Q: What chemical problem does this site on CutA, the divalent-cation tolerance protein from Thermomonosporaceae, pose for a nanobody?

A: It mixes aromatic rings and a glycine-rich strand with acidic side chains. A binder has to cover the rings and exposed backbone while accommodating carboxylates, which are costly to bury without a partner. The structures and binding effects discussed here are computed predictions, not experimental findings.

Q: Here are the sequences, each numbered sequentially along its chain rather than by an antibody scheme.

Target: MTDHVQVSTAAPTREAAVELLNSAVKARLAAGGQVTGPAVTAFWHLGEFGNGEEWAVTLKTTKDRYPELEAHLIEAHPWDNPEVSFTPLGGSAAYLDWVTRATS

Starting nanobody: QVQLVESGGGLVQAGGSLRLSCAASRSLFSLYLMGWYRQAPGKQRELVADIWSLGTTNYADSVKGRFTIARDNAKNTAYLQMNSLKPEDTAVYYCNAILNPYSDKPLWGQGTQVTVSS

Predicted starting complex, target first:
């Protein structure tokens, strides 16, 4: 049984986010995805609160490909310790079949 | 590789002003957090002021109302305007930056001396 996942990361610029998206799709580690932003962020860092700005990257792939996609995103990312997270992806059968074929 | 270069330090009499600058080496993106720490002889390094990429600022109590931090995101440069300087402000001032908040590895400049004479 093949499980599908939606994968999230974020980048400091639109251009860096597009590079992450394109490299993952070109390597067939993801079927496709989107860059959205800018997004306002909020964090505590060293006891201080602040706001930043990021561009979100959303990618679609299979659970089987996820470990390789994770490693790819971490290696390519301009940050150390970037977000690379996933949630289960459900959808229409035809769409999910396409995700599997595009990452094979 | 991002590097931080401070400038604008020097000698000034009490009551005077200085403006420090910190420029990041040609980064294609705004640093998440930029700021200034200072270290006087025999003391621990302490936060003076910082500013987040969308403008949130924090100041040490000892400098509130006298110092103002600002940044130019297009130039990846932070400025610390120091007014009403006191001998107690004498220290090496270090630029500090956070590339992203997910890591505990800050960037540090090499420091610029500020000396306030009485």
């Amino acid at each position: 049984m093949t499980d599908h996942v939606q994968v999230s990361t974020a980048a400091p610029t639109r251009e860096a986010a597009v590079e992450l998206l394109n490299s993952a799709v070109k390597a067939r580690l993801a079927a496709g995805g989107q860059v959205t932003g800018p997004a306002v962020t909020a964090f505590w860092h060293l006891g201080e609160f602040g706001n930043g700005e990021e561009w979100a990257v959303t990618l679609k792939t299979t659970k089987d490909r996820y470990p390789e996609l994770e490693a790819h995103l971490i290696e390519a990312h301009p940050w150390d310790n970037p977000e690379v997270s996933f949630t289960p992806l459900g959808g229409s059968a035809a769409y999910l079949d396409w995700v599997t074929r595009a990452t094979s | 590789q991002v590097q931080l270069v401070e400038s604008g330090g020097g000698l000034v009499q009490a009551g005077g002003s200085l403006r420090l600058s910190c420029a990041a080496s040609r980064s294609l993106f705004s640093l998440y957090l930029m700021g200034w720490y200072r270290q006087a002889p025999g003391k621990q390094r302490e936060l003076v002021a910082d500013i987040w990429s969308l403008g949130t600022t924090n100041y040490a109590d000892s400098v509130k109302g006298r110092f103002t931090i600002a940044r130019d995101n297009a130039k990846n440069t932070a400025y610390l305007q120091m007014n009403s300087l006191k001998p107690e402000d004498t220290a090496v001032y270090y630029c500090n930056a956070i590339l992203n908040p997910y890591s505990d590895k800050p960037l540090w400049g090499q420091g610029t001396q500020v000396t306030v004479s009485s």

How do they meet?

A: The binder's CDR1 reaches target P12, T13, T41 and F43. CDR2 lies along the target stretch from E48 to E53, and CDR3 meets target F43, H45 and the W79 to N81 loop. Each round mutates the reference, meaning the best design so far, and is compared with it.

Q: Do F29Y and S30P in CDR1 undermine what the starting design is predicted to do well?

A: No, they are predicted to build on it. Y29 keeps the phenylalanine's packing on target P12 and T13 and also reaches A16 and P78. P30 grazes target T13, where serine had no steady contact. Broader coverage and a stiffer loop may both help, though the mutations are not separated. Both enter the reference.

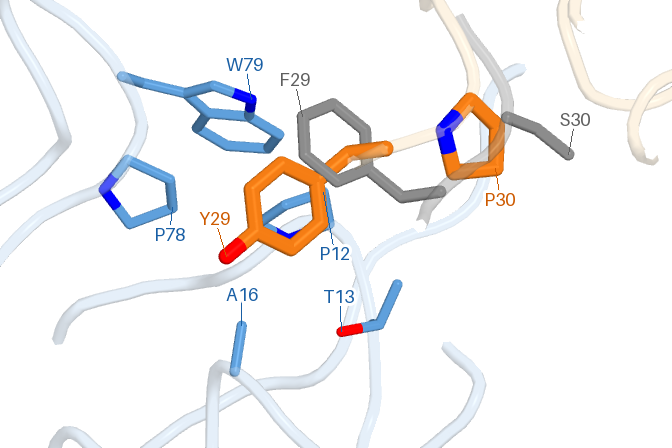
F29Y and S30P near target P12, T13, A16 and P78, with old side chains gray, new ones orange and target residues blue. Only one of the repeated predictions is pictured each time, with dashes for its possible hydrogen bonds; the discussion ignores those that don't recur across predictions.

Q: Any binding penalty from N100F and S103N in CDR3?

A: Yes, a penalty is predicted. The binder's N100 packs on target W79, and both N100 and S103 hydrogen-bond to target D80. Phenylalanine cannot supply those side-chain bonds, but the variant has no reliable placement to show which mutation matters.

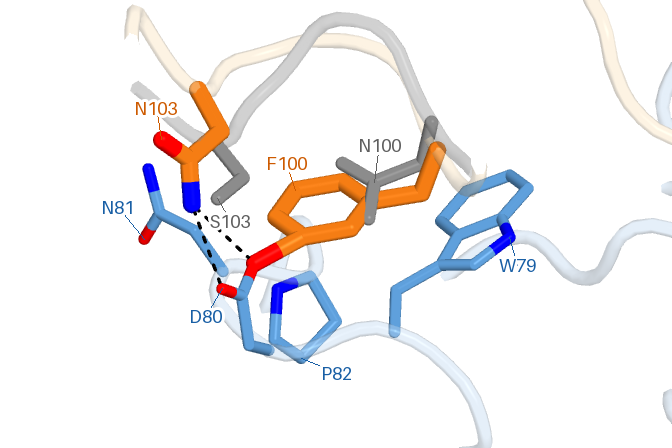
N100F and S103N near target W79, D80 and N81.

Q: Would L54M in CDR2 and Y102F in CDR3 strengthen the grip?

A: No, the predicted grip weakens. The binder's L54 packs on target V40 and N51 to E53, while Y102 packs on target F43 and W79 and hydrogen-bonds to E54. Losing the tyrosine hydroxyl could matter, as could methionine's flexibility, but no dependable pose emerges to decide.

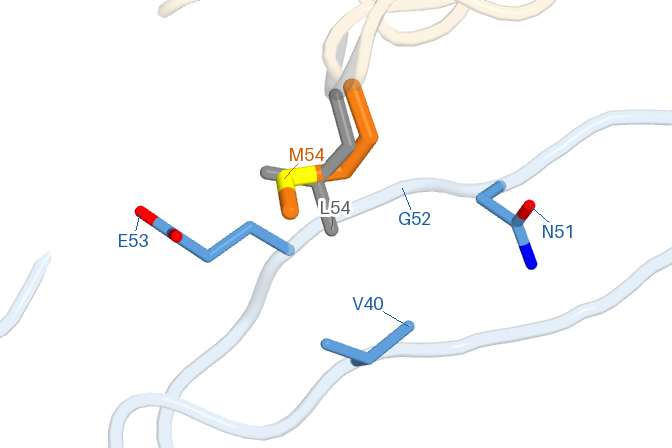
L54M near target V40, N51, G52 and E53.

Q: Is the CDR2 variant T56K predicted to bind less well than the reference?

A: Yes, weaker binding is predicted. The threonine packs on target G50 and hydrogen-bonds to N51, including its backbone. The variant's position is uncertain, but a long lysine probably cannot reproduce that short-range fit.

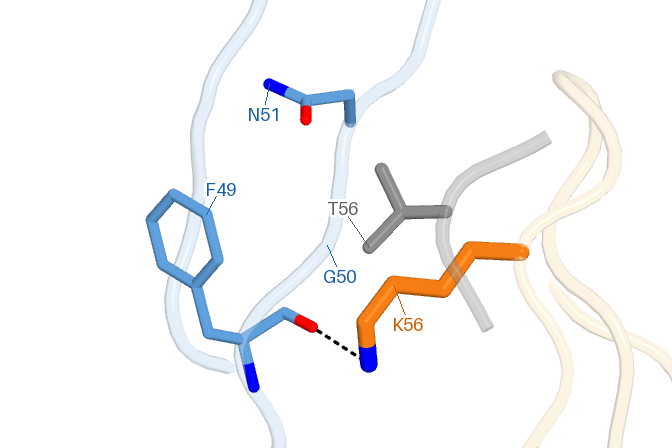
T56K near target F49, G50 and N51.

Q: Is N58G, also in CDR2, bad news for binding?

A: No, the prediction is neutral, and the reference stays. The asparagine packs on target E48 and hydrogen-bonds to the F49 backbone. Glycine only brushes E48, and the binder's T56 loses its bond to the target N51 backbone. These contacts appear dispensable.

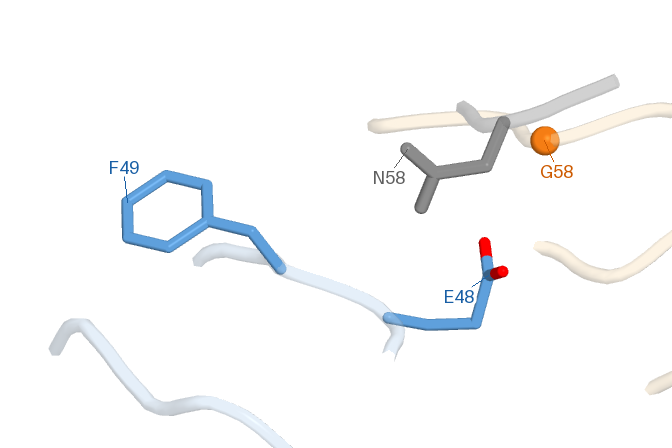
N58G near target E48 and F49.

Q: Does binding survive N58W with L99F in CDR3 intact?

A: Yes, it is predicted to hold without improving, so neither is kept. W58 packs on target E48 but lacks the bond to F49. F99, like the leucine, hardly reaches target W79. The larger rings seem to find little extra surface.

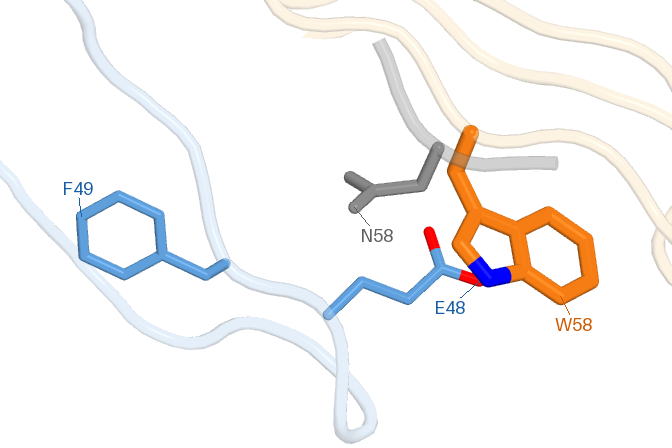
N58W near target E48 and F49.

Q: Do N58H and N100Y undermine what the reference does well?

A: Yes, severely in the prediction, with no trustworthy pose. They replace asparagines that hydrogen-bond to target F49 and D80. Position 58 has tolerated both glycine and tryptophan, so suspicion falls on another large ring at binder position 100, though it is not tested alone.

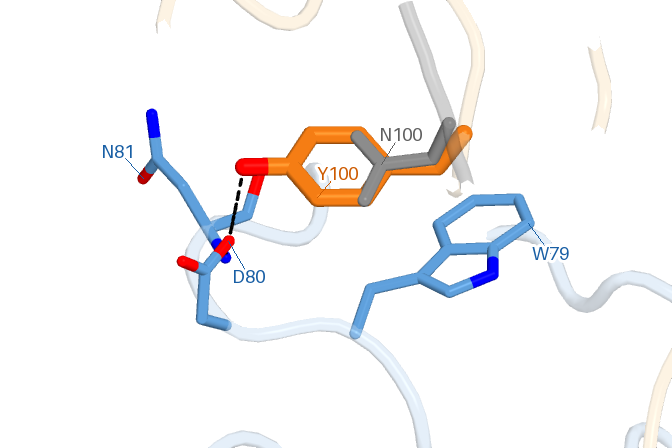
N100Y near target W79, D80 and N81.

Q: Any binding penalty from W52V and N58K in CDR2?

A: Yes, a large predicted penalty, and no convincing placement. The binder's W52 spans target F43, H45 and F49 to N51, a surface probably too broad for valine. This pair cannot show what the lysine does near target E48.

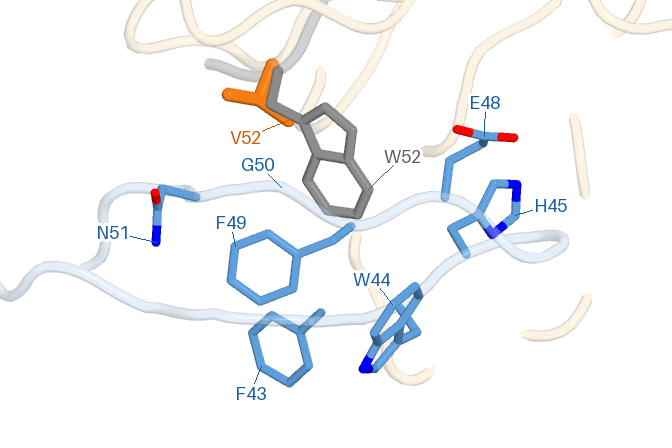
W52V laid onto the earlier design's pose, near target F43, H45 and F49 to N51.

Q: Would Y102N strengthen the grip?

A: No, the modelled grip is weaker. Asparagine keeps the main-chain hydrogen bond to target N81 but gives up packing on F43, E54 and W79 and the bond to E54. The binder's Y32 also loses its bond to target E54 and its packing on W79, suggesting that the two tyrosines support each other.

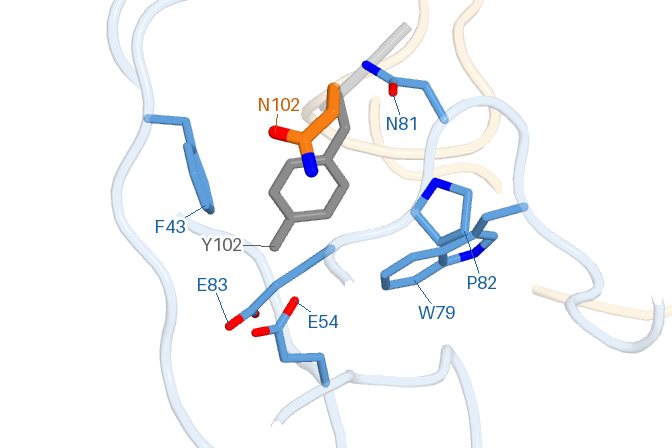
Y102N near target F43, E54, W79 and N81.

Q: Is the variant with W52T and L54D expected to bind less well than the reference?

A: Yes, the predicted binding is weaker. T52 packs only on target F43 and G52, far less than the tryptophan covers. D54 loses leucine's packing and backbone bond at target N51 and brings negative charge close to target E53. Lost coverage and repulsion are both plausible causes.

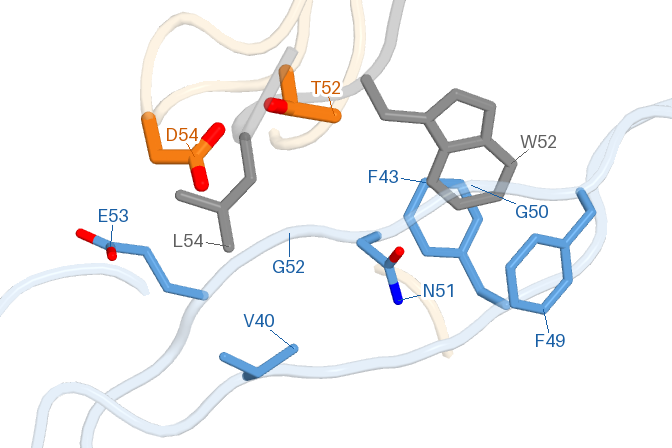
W52T and L54D near target V40, F43 and F49 to E53.

Q: Are N58R and L99Y bad news for binding?

A: Yes, predicted binding suffers badly, and the variant has no settled pose. Arginine might seem suited to target E48, and the replaced leucine only skims target W79. The old contacts do not explain a loss this large.

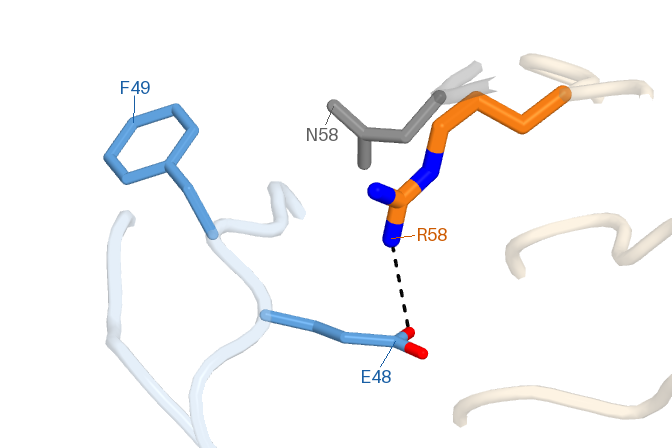
N58R near target E48 and F49.

Q: Does binding survive L54K and S103T intact?

A: Yes, it is predicted to stay level, and the reference is unchanged. K54 keeps the backbone bond to target N51 and forms a salt bridge with E53, while T103 preserves the bond to target D80. Lost packing on target V40, and the binder's Y32 losing its bond to target E54 and its packing on W79, may offset the new charge pair.

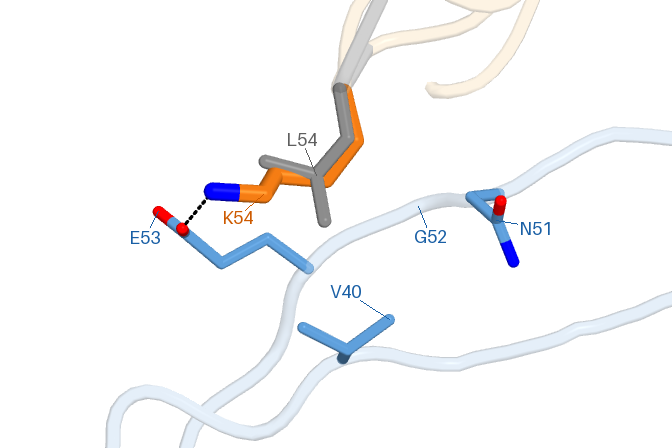
L54K near target V40, N51, G52 and E53.

Q: Does W52V alone undermine what the reference does well?

A: Yes, the predicted loss is large, again without a reliable pose. Removing the ring that covers target F43, H45 and F49 to N51 is enough by itself, so the earlier result with N58K need not reflect the lysine.

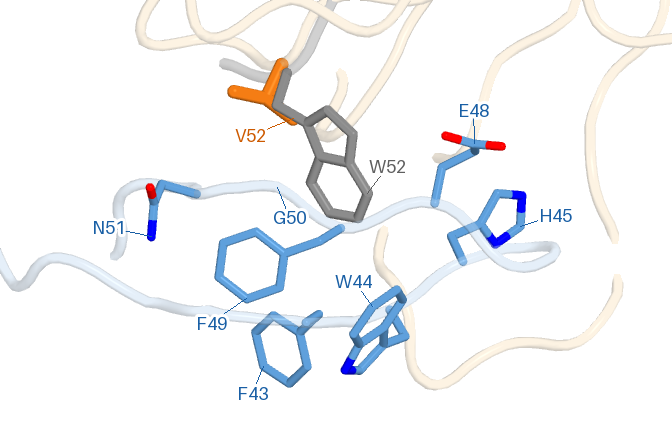
W52V laid onto the earlier design's pose, near target F43, H45 and F49 to N51.

Q: Any binding penalty from Y32N in CDR1 and D50Q in CDR2?

A: Yes, a penalty is predicted, with the placement unresolved. The binder's Y32 hydrogen-bonds to target T41 and E54 and packs on F43, G52 and W79, whereas its D50 just grazes target E48. Shortening the tyrosine is the likelier cause.

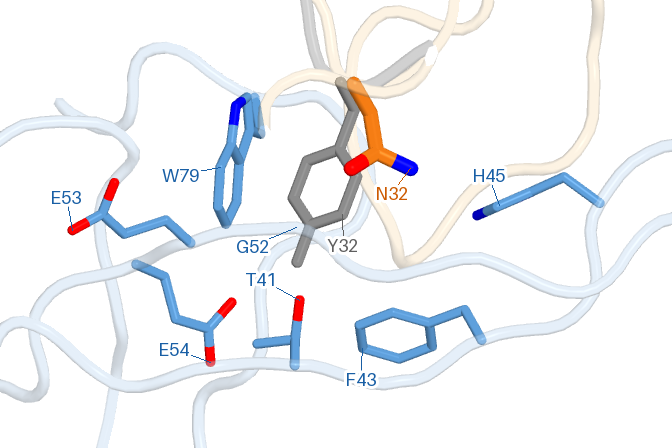
Y32N near target T41, F43, G52, E54 and W79.

Q: Would L99R strengthen the grip?

A: Yes, it strengthens predicted binding and joins the reference. Leucine only skims target W79, and arginine lightly touches both P78 and W79. Such faint contacts do not explain the gain. Longer-range attraction to this acidic surface is possible, but no salt bridge appears.

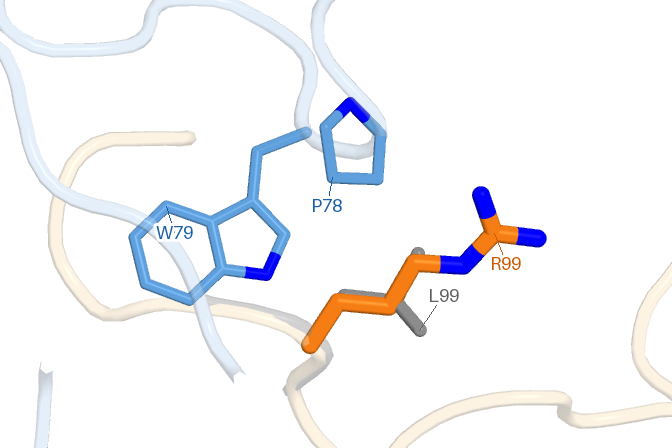
L99R near target P78 and W79.

Q: With R99 in place, is the variant with W52T and L54D predicted to bind less well than the reference?

A: Yes, much weaker binding is predicted. T52 retains only target F43, and D54 again sits close to the like charge of target E53. The binder's Y32 also loses target E54 and W79. The arginine does not appear to compensate.

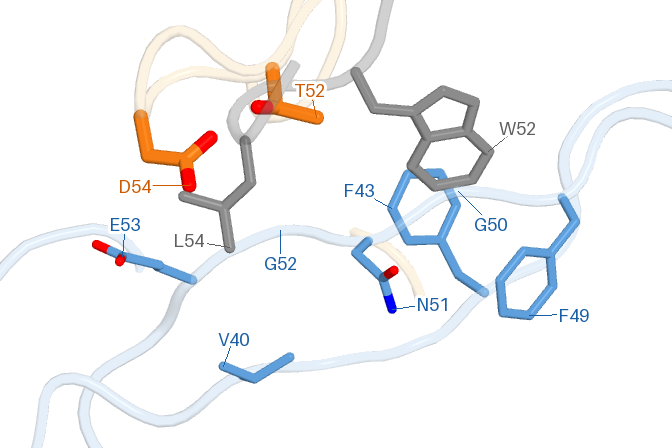
W52T and L54D near target V40, F43 and F49 to E53.

Q: Are Y32W and N58H bad news for binding?

A: Yes, predicted binding suffers. W32 still packs on target F43 and G52 but loses the hydrogen bonds to T41 and E54 and the contact with W79. H58 keeps the bond to the target F49 backbone and adds one to E48. That points toward position 32, where a bigger ring seems no substitute for tyrosine.

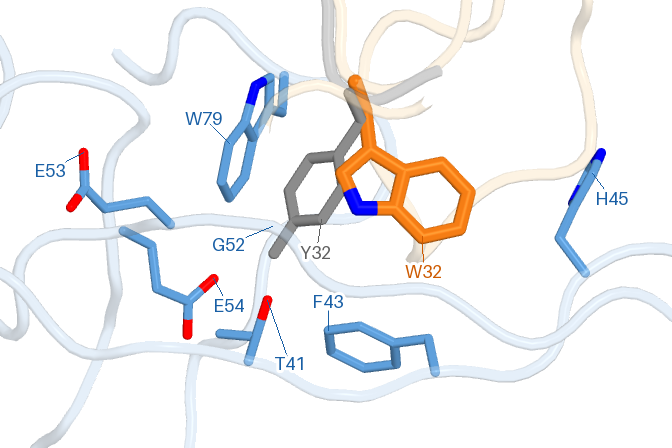
Y32W near target T41, F43, G52, E54 and W79.

Q: Does binding survive N58K and N100D intact?

A: Yes, and it is predicted to improve, so both are kept. K58 packs on target E48 without a salt bridge and gives up the bond to F49. N100 in this reference only packs on target W79, while D100 adds a hydrogen bond to the D80 backbone despite the nearby like charge. The binder's W52 trades target F49 and N51 for packing and a hydrogen bond at E48, and P101 gains a main-chain bond to target H45. The benefit may lie in this resettling, and neither mutation can be credited alone.

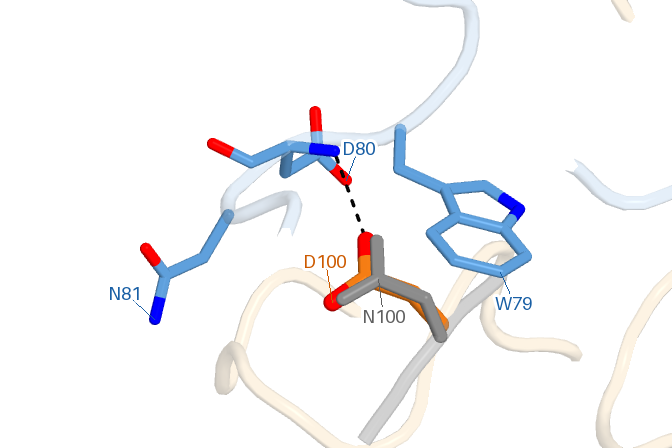
N100D near target W79, D80 and N81.

Q: Which design comes out best overall?

A: The one carrying F29Y, S30P, N58K, L99R and N100D. It is predicted to bind far better than the start, with moderate confidence in the modelled interface.

Final nanobody: QVQLVESGGGLVQAGGSLRLSCAASRSLYPLYLMGWYRQAPGKQRELVADIWSLGTTKYADSVKGRFTIARDNAKNTAYLQMNSLKPEDTAVYYCNAIRDPYSDKPLWGQGTQVTVSS

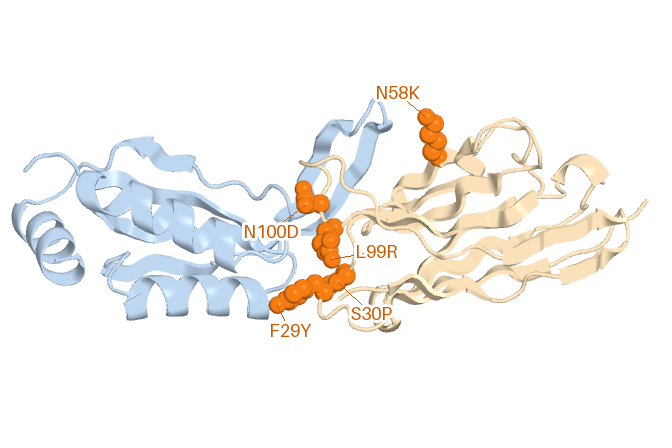
The whole final complex, with the target pale blue, the binder pale orange and side chains that differ from the start as orange spheres.

Q: What does this target want from a binder?

A: The predictions favor an aromatic core with well-placed hydrogen bonds. That means tryptophan at binder position 52, across target F43 and H45, and tyrosines at 32 and 102, packing near target W79 and bonding to E54. A short polar threonine at binder position 56 suits target N51. At binder position 54, leucine or lysine can lie along target N51 to E53.

Around that core, they favor the binder's Y29 and P30 together at target P12 and T13, arginine at 99, and a compact polar residue at 100 beside target W79 and D80. Binder position 58 is fairly tolerant, with lysine favored in combination with D100.

They disfavor shrinking the binder's W52 or Y102 and lengthening T56 to lysine. On evidence from paired mutations only, they also disfavor replacing Y32, a large ring at 100, and aspartate at 54 facing target E53. Positive charge alone is no dependable guide on this acidic site, where predicted binding seems to rest more on how each side chain fits.